The binder covered a mostly helical surface of the tail tube GTA-gp10-like protein from Rhizobium sp. BK313, where hydrophobic side chains lay among polar and charged ones. The binder itself was a helical miniprotein of 85 residues.

Target sequence: MTKKIDELTDRVRDIDARCSVQELLIAQLLARVGIVTGDPHLFVNGVMQLVGNDLKDAAALVTNKEDAQRAAYALESFASFATMMQQALEVVPKN

Starting binder: SEEAIERLEELMEQAENSEGWTDEEKLELFKELARALIELLEEDDEEEGDEDAFDKILKFLLEALDFFLENFSPESKEEEKKRRQ

Computed backbone of the complex, before any changes:
Amino acid sequence: MTKKIDELTDRVRDIDARCSVQELLIAQLLARVGIVTGDPHLFVNGVMQLVGNDLKDAAALVTNKEDAQRAAYALESFASFATMMQQALEVVPKN
Amino acid sequence: SEEAIERLEELMEQAENSEGWTDEEKLELFKELARALIELLEEDDEEEGDEDAFDKILKFLLEALDFFLENFSPESKEEEKKRRQ
């Protein structure tokens, strides 16, 4: 029991670190592509809109508590990422 | 639990009255909604009927997403710029 808990804890930490690196990579790509488009704020908000719509569509199909939990964690992750991108874009001139 | 649901209802009322808030304030509210929803889901409370709690959780999930989509769309941003002019 304790050995399996330690193994799971290590796996969770590994997945968390991997997800964090992927989030940073995606944020950098979004910012750089947004600069290329000429309006980083508009571009990033458009991408976040597309993801938000996908999350809404998935949430509308949820039929059990386990899937609802998964959707809620996805929502928190989405909110945290949106906040990070908003802060990153604050150094980019508006207009 | 009833306390968690009341908190979510209060946050949604703030969302409905958030016209004129800054983007930062609206995003913070969106984060609070997501956090409160997770707290509701992590409560292992048999007191509530599973179907009633599940329906309320779904309602709040969809309302939170609607709040974000309504306030951070490209069209919403263009309307905001015009109003500030």
């Amino acid at each position: 029991m304790t050995k399996k808990i330690d193994e799971l804890t290590d796996r969770v930490r590994d997945i968390d670190a991997r997800c964090s690196v992927q989030e940073l990579l995606i944020a950098q790509l979004l910012a750089r592509v947004g600069i290329v488009t000429g309006d980083p704020h508009l571009f990033v908000n458009g991408v976040m809109q597309l993801v938000g719509n996908d999350l809404k569509d998935a949430a509308a199909l949820v039929t059990n508590k386990e899937d609802a939990q998964r959707a809620a964690y996805a929502l928190e992750s989405f909110a945290s990422f949106a906040t990070m991108m908003q802060q990153a874009l604050e150094v980019v001139p508006k207009n | 639990s009833e306390e968690a649901i009341e908190r979510l209802e209060e946050l949604m009322e703030q969302a409905e009255n958030s016209e004129g808030w800054t983007d930062e304030e609206k995003l913070e509210l969106f984060k609070e909604l997501a956090r409160a929803l997770i707290e509701l889901l992590e409560e292992d409370d048999e007191e509530e009927g599973d179907e009633d709690a599940f329906d309320k959780i779904l309602k709040f999930l969809l309302e939170a997403l609607d709040f974000f989509l309504e306030n951070f769309s490209p069209e919403s941003k263009e309307e905001e710029k015009k109003r500030r002019q």

Every structure and outcome here reflects how a prediction model saw the interface, and none was measured in a laboratory.

At the start, the binder's helix 2 lay along the target from Ala72 to Gln86, while its helix 3 ran from around the target's Met48 to Leu75. All substitutions were in the binder. Each variant was built on, and compared with, the current lead, initially the starting design.

## Variant 1: position 42

Changing glutamate 42 to glutamine left the ranking about the same. Both side chains, in the loop after helix 2, hydrogen-bonded to the target's Tyr73. An amide can do this much as a carboxylate can, so the negative charge appeared dispensable.

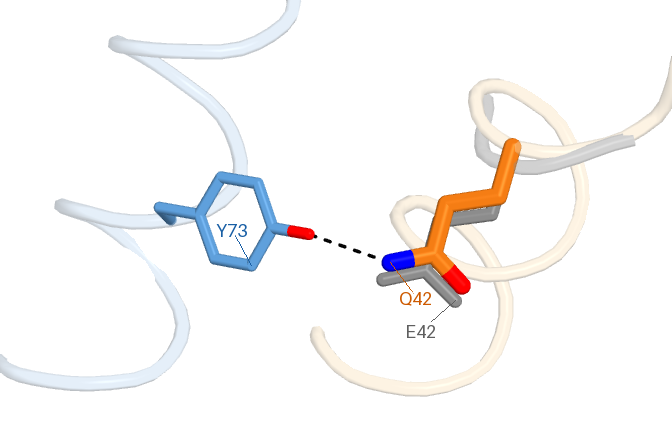
Glutamate 42 to glutamine beside the target's Tyr73, with the old side chain gray, the new one orange and target residues blue. The close-ups each come from a single predicted structure, whose polar contacts are dashed; the text goes by what most predictions agree on, which may be fewer bonds.

## Variant 2: positions 27, 37, 38 and 54

With leucine 27 to lysine, leucine 37 to methionine, isoleucine 38 to alanine and phenylalanine 54 to serine, the binder ranked far worse. The model could not place it reliably. Leu27 had rested on the target's Ala82 and Gln86, Ile38 on Ala72, Tyr73 and Glu76, and Phe54 on the stretch from Val62 to Ala68. Removing so much hydrophobic surface at once was a plausible cause.

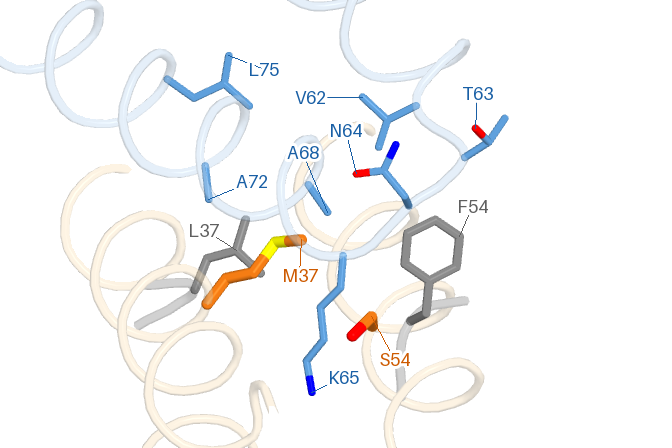
Phenylalanine 54 to serine and leucine 37 to methionine, with the target's Val62, Lys65, Ala68 and Ala72.

## Variant 3: positions 27, 34, 62 and 74

Leucine 27 to glutamine, alanine 34 to lysine, leucine 62 to methionine and proline 74 to alanine together came out far behind in the prediction. No dependable complex emerged. Ala34 had sat against the target's Leu75 and Glu76, where a long lysine may have lacked room, although the other substitutions could also have been responsible.

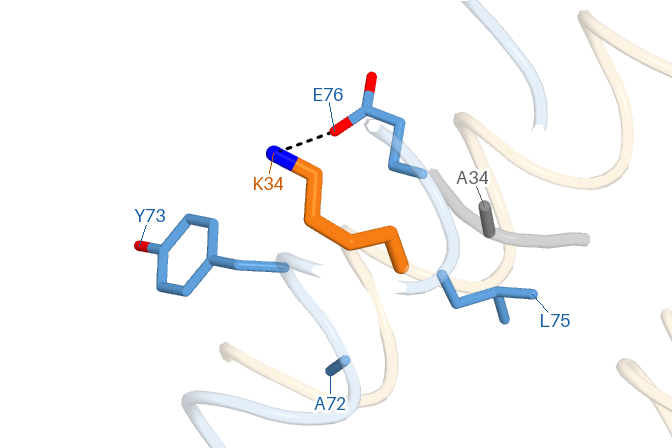
Alanine 34 to lysine near the target's Leu75 and Glu76.

## Variant 4: positions 30, 38, 41 and 69

Combining phenylalanine 30 to tyrosine, isoleucine 38 to phenylalanine, leucine 41 to phenylalanine and leucine 69 to tyrosine made binding much less likely, by the model. The binder's position became uncertain. Phe30 had covered the target's Leu75, Phe78 and Ala79, and Leu69 had lain over Gly52 and its neighbours. Every replacement was larger, which suggested crowding.

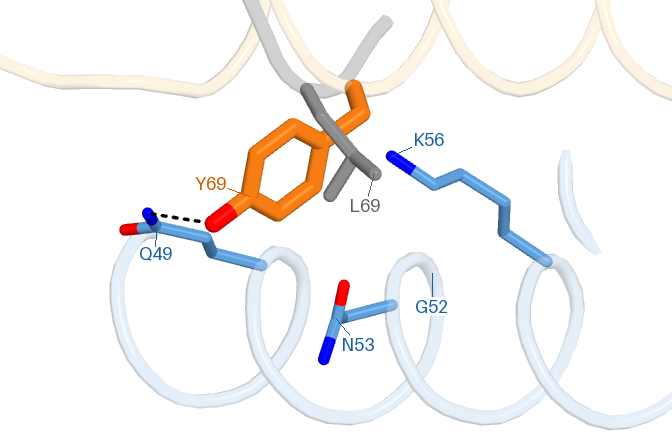
Leucine 69 to tyrosine beside the target's Gln49, Gly52, Asn53 and Lys56.

## Variant 5: position 41

Leucine 41 to tyrosine was predicted to be harmless, with no real gain either. The loop residue kept touching the target's Gln69 and traded Ala68 for Lys65. This site evidently had space for a ring, so bulk here was unlikely to explain the previous variant by itself.

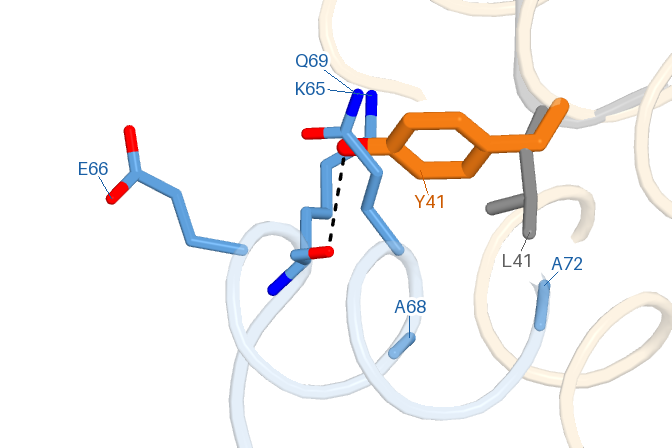
Leucine 41 to tyrosine near the target's Lys65, Ala68 and Gln69.

## Variant 6: positions 24 and 68

Glutamate 24 to glutamine with phenylalanine 68 to leucine ranked level with the current lead. Gln24 removed a negative charge near the target's Glu90. In helix 3, Leu68 still reached the target's Phe78 but no longer Met48, and the binder's Phe30 lost its contacts. Relief of repulsion may have offset the poorer packing.

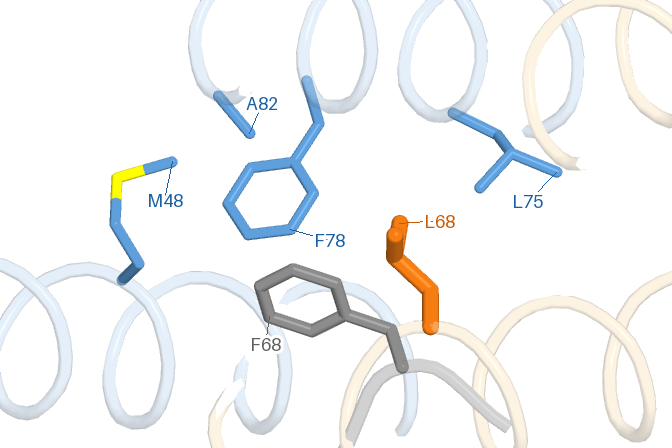
Phenylalanine 68 to leucine near the target's Met48 and Phe78.

## Variant 7: positions 35 and 42

Arginine 35 to tyrosine plus glutamate 42 to leucine underperformed badly in silico. The model settled on no trustworthy arrangement. Arg35 had only grazed the target's Glu76, though their charges were complementary, and leucine could not hydrogen-bond to the target's Tyr73 as Glu42 had. Either loss might have mattered.

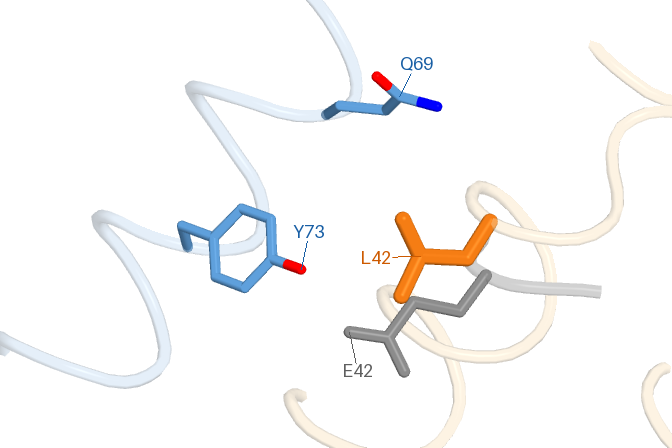
Glutamate 42 to leucine beside the target's Gln69 and Tyr73.

## Variant 8: positions 35, 41, 64 and 65

The set of arginine 35 to glutamine, leucine 41 to asparagine, alanine 64 to glutamate and leucine 65 to tyrosine was predicted to be very harmful. It gave no reliable binding mode. Leu65 had nestled among the target's Leu55, Lys56 and Leu75, with Ala64 at the fringe of Leu75. Extra bulk and charge probably suited this largely nonpolar spot poorly.

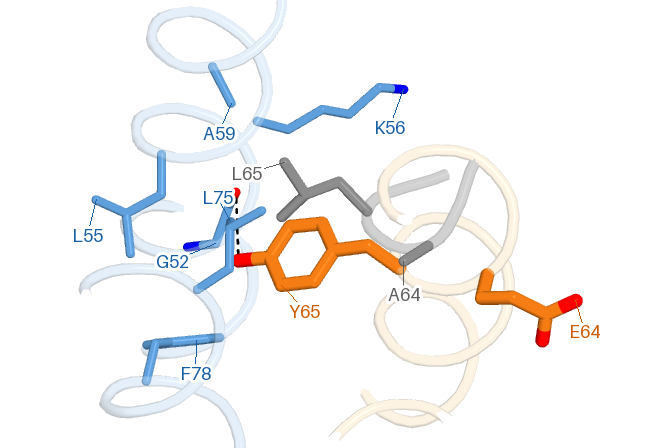
Leucine 65 to tyrosine and alanine 64 to glutamate near the target's Leu55, Lys56 and Leu75.

## Variant 9: positions 38 and 41

Isoleucine 38 to valine together with leucine 41 to proline ranked better, and this became the current lead. Val38, a methyl group shorter, kept the contacts with the target's Ala72, Tyr73 and Glu76. Pro41 retained Gln69 and released Ala68. The contacts did not explain the gain; proline may have stiffened the loop, but neither substitution was tested alone.

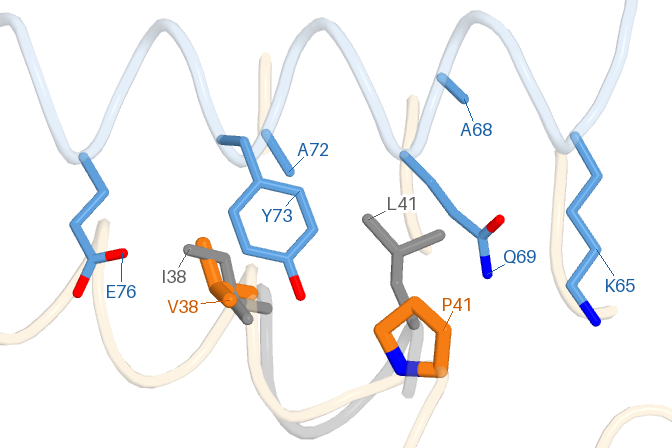
Isoleucine 38 to valine and leucine 41 to proline, with the target's Gln69, Ala72, Tyr73 and Glu76.

## Variant 10: position 27

Leucine 27 to threonine came out behind in the prediction. In helix 2, Thr27 exchanged the target's Ala82 for Thr83 and hydrogen-bonded to Gln86, which also gained a backbone hydrogen bond involving the binder's Asp23. Such bonds compete with water, and apparently they did not make up for leucine's hydrophobic surface.

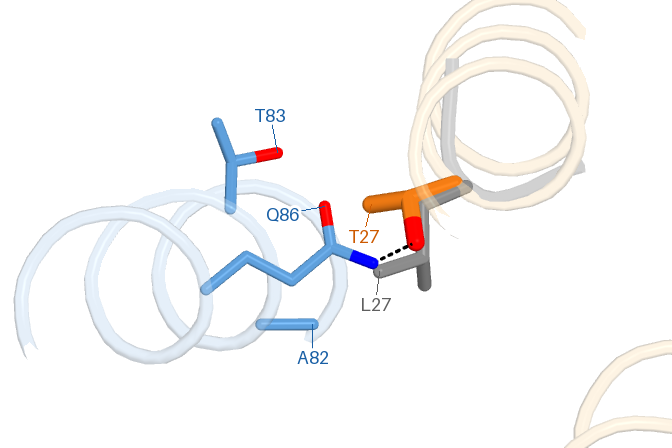
Leucine 27 to threonine beside the target's Ala82, Thr83 and Gln86.

## Variant 11: position 68

After phenylalanine 68 to lysine, the binder was far less likely to bind, by the model. It could no longer be positioned with any certainty. The ring had lain against the target's Met48 and Phe78, which offered no partner for a charge. Burying lysine there was probably too costly.

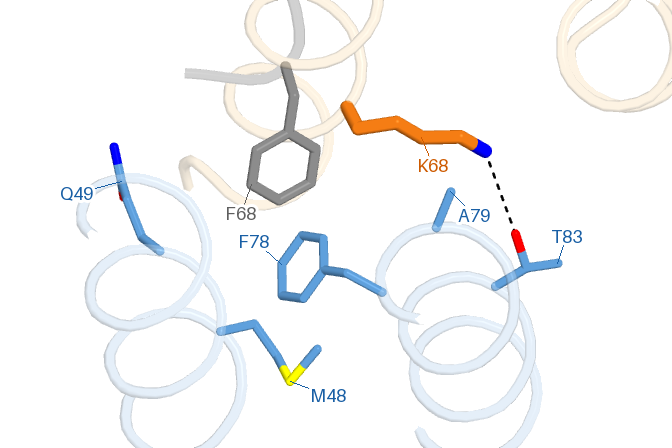
Phenylalanine 68 to lysine near the target's Met48 and Phe78.

## Variant 12: position 68

Phenylalanine 68 to tyrosine outperformed the current lead in silico and replaced it. Tyr68 preserved the contacts with the target's Met48 and Phe78 and extended to Ala82. Elsewhere, the binder's Asp23 formed a salt bridge with the target's Lys94. Unlike lysine, tyrosine kept the hydrophobic ring, and its added reach may have improved the fit.

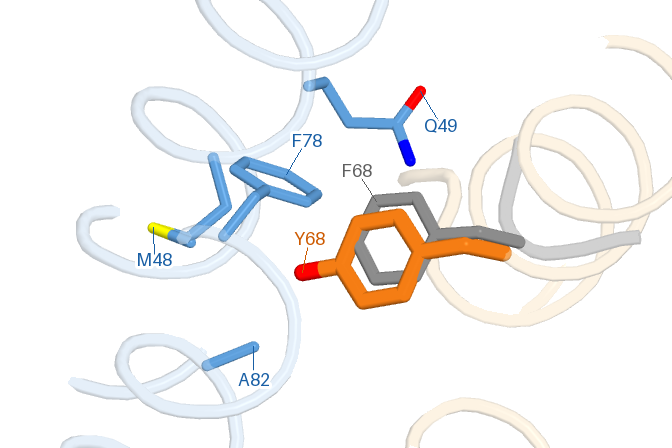
Phenylalanine 68 to tyrosine among the target's Met48, Phe78 and Ala82.

## Variant 13: positions 41, 58, 65 and 72

Proline 41 to valine, leucine 58 to phenylalanine, leucine 65 to tyrosine and phenylalanine 72 to tyrosine ranked much worse as a group. Tyr65 and Tyr72 hydrogen-bonded to the target's backbone at Gly52 and Ala82, respectively. However, the binder shifted, pulling its Leu27 off the target's Ala82 and Gln86 and breaking the salt bridge to Lys94. The enlarged side chains of helix 3 seemed to win local contacts at the expense of the overall fit.

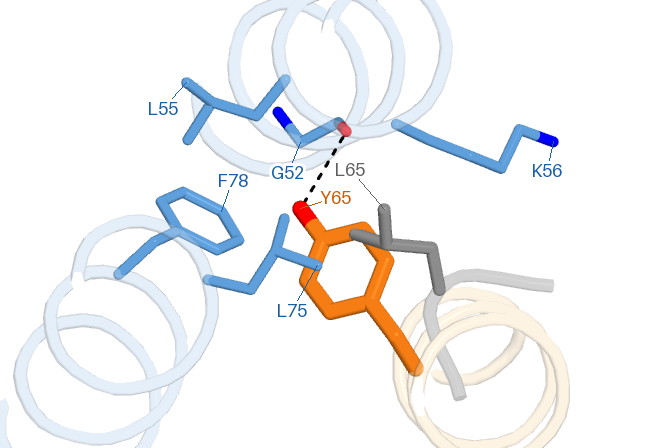
Leucine 65 to tyrosine among the target's Gly52, Lys56, Leu75 and Phe78.

## Variant 14: positions 31, 49, 54 and 77

Lysine 31 to alanine, glycine 49 to aspartate, phenylalanine 54 to isoleucine and lysine 77 to glutamine were predicted to be helpful together, and all were carried forward. Ala31 gave up the target's Thr83 and merely brushed Ala79, while Ile54 kept Asn64 and Lys65. The binder's Asp49 and Gln77 made little or no contact. Its Leu37, Leu58 and Leu62 newly met the target's Ala72, Val62 and Lys56, respectively, although Leu61 lost some packing. Smaller side chains may have let the helices settle, but no single substitution could be credited.

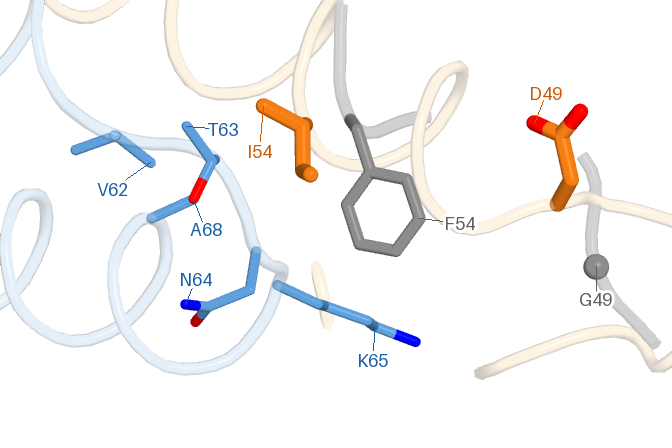
Phenylalanine 54 to isoleucine and glycine 49 to aspartate, with the target's Asn64 and Lys65.

## Variant 15: positions 37 and 65

Pairing leucine 37 to phenylalanine with leucine 65 to lysine put the binder far behind in the prediction. The model found no convincing placement. Lys65 would have brought a positive charge beside the target's Leu55, Leu75 and already positive Lys56, and Phe37 may have been too large against the target's Ala72.

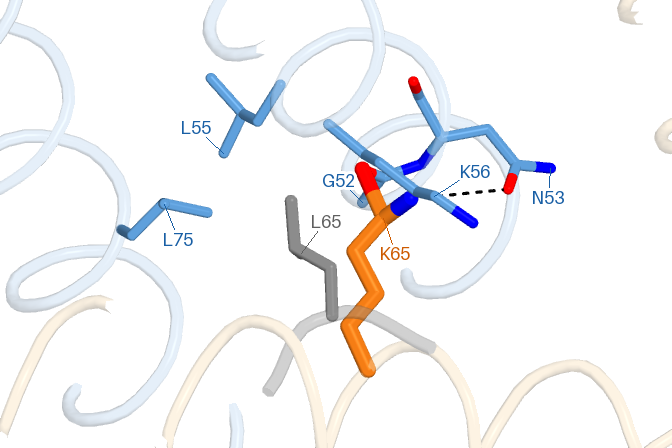
Leucine 65 to lysine near the target's Leu55, Lys56 and Leu75.

## Variant 16: positions 24, 30, 57 and 68

The variant carrying glutamate 24 to aspartate, phenylalanine 30 to leucine, isoleucine 57 to serine and tyrosine 68 to phenylalanine underperformed by a wide margin in silico. Leu30 held the target's Ala79 but lost Leu75 and Phe78, and Ser57 scarcely reached Ala68. Asp24 sat near the target's like-charged Glu90. Phe68 kept its neighbours, yet the salt bridge to the target's Lys94 disappeared. Several losses probably added up.

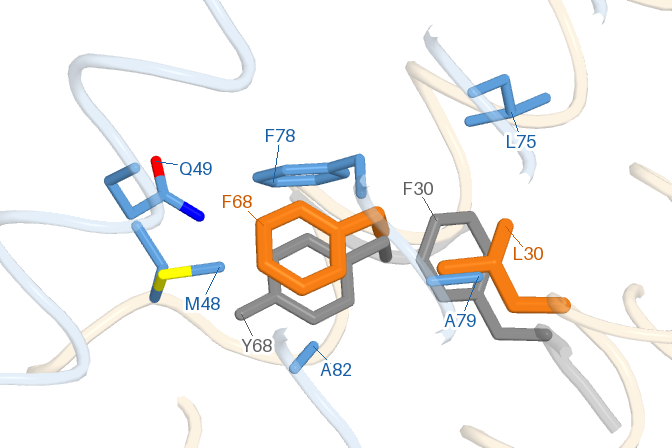
Tyrosine 68 to phenylalanine and phenylalanine 30 to leucine, with the target's Met48, Leu75, Phe78 and Ala79.

## Variant 17: positions 31, 58, 62 and 65

Alanine 31 to methionine, leucine 58 to arginine, leucine 62 to valine and leucine 65 to phenylalanine jointly ranked far worse. Each added contacts on the target: Met31 with Glu76, Arg58 with the Val62 backbone, Val62 with Ala59 and Ala60, and Phe65 with Ala59 and Phe78. As in variant 13, though, the binder moved, its Leu27 lost its partners and the salt bridge to the target's Lys94 broke.

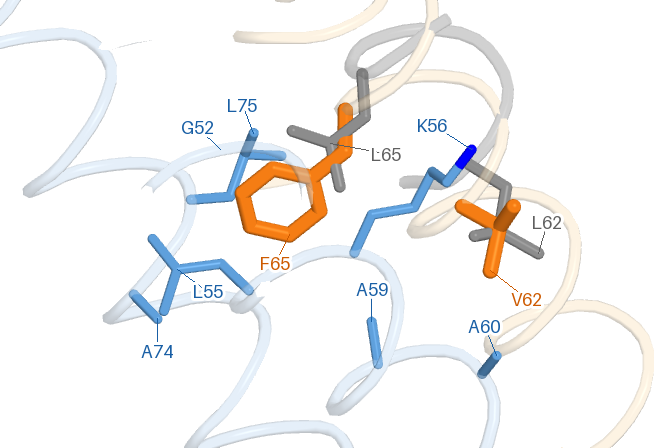
Leucine 65 to phenylalanine and leucine 62 to valine near the target's Leu55, Lys56, Ala59 and Leu75.

## Variant 18: position 31

On its own, alanine 31 to methionine was predicted to be severely harmful. The bound arrangement became unreliable, so this substitution could have accounted for much of the previous result. Ala31 had sat lightly by the target's Ala79. Size alone was an incomplete explanation, since earlier leads had accommodated a long lysine here.

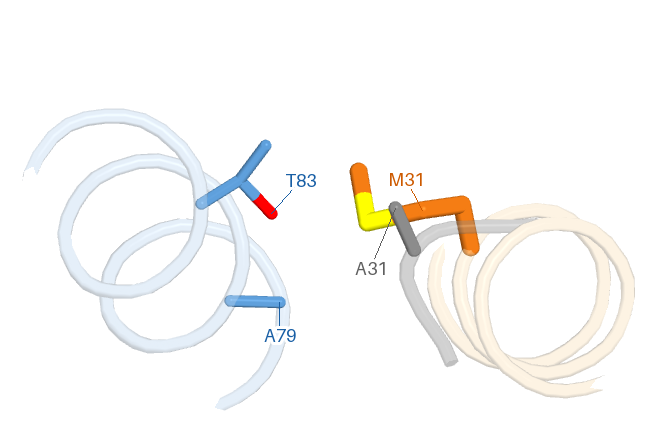
Alanine 31 to methionine beside the target's Ala79 and Thr83.

## The overall lead and the target's preferences

Variant 14 was the best design, combining its own substitutions with Val38, Pro41 and Tyr68. It ranked far better than the start, and the model was confident of its interface.

Final binder: SEEAIERLEELMEQAENSEGWTDEEKLELFAELARALVELPEEDDEEEDDEDAIDKILKFLLEALDFYLENFSPESQEEEKKRRQ

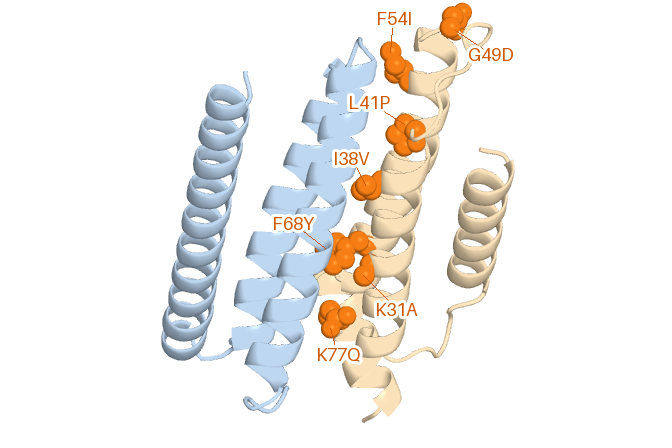
The final complex, with the target pale blue, the binder pale orange and side chains that differ from the start as orange spheres.

The predictions favored a hydrophobic centre, with the binder's Phe30, Ala34, Leu65 and Tyr68 covering the target's Met48, Leu55, Leu75 and Phe78. Single substitutions gave the firmest evidence: position 68 did best with tyrosine and rejected lysine, position 27 preferred leucine to threonine near the target's Ala82 and Gln86, and position 31 preferred alanine to methionine. Every replacement of Leu65 fared poorly, though always alongside other changes.

Around that centre, the favored design used aliphatic side chains, with Leu37 and Val38 against the target's Ala72, Ile54 by its Asn64 and Lys65, and Leu69 over its Gly52. Pro41 occupied the neighbouring binder loop. Acidic residues met the target's lysines, Asp23 pairing with Lys94 and Asp66 with Lys56.

The predictions argued against placing charge on the hydrophobic patch, shrinking several nonpolar contact residues at once, or crowding the interface with larger side chains. New contacts, even hydrogen bonds, brought no predicted benefit when the binder shifted and lost those it already had.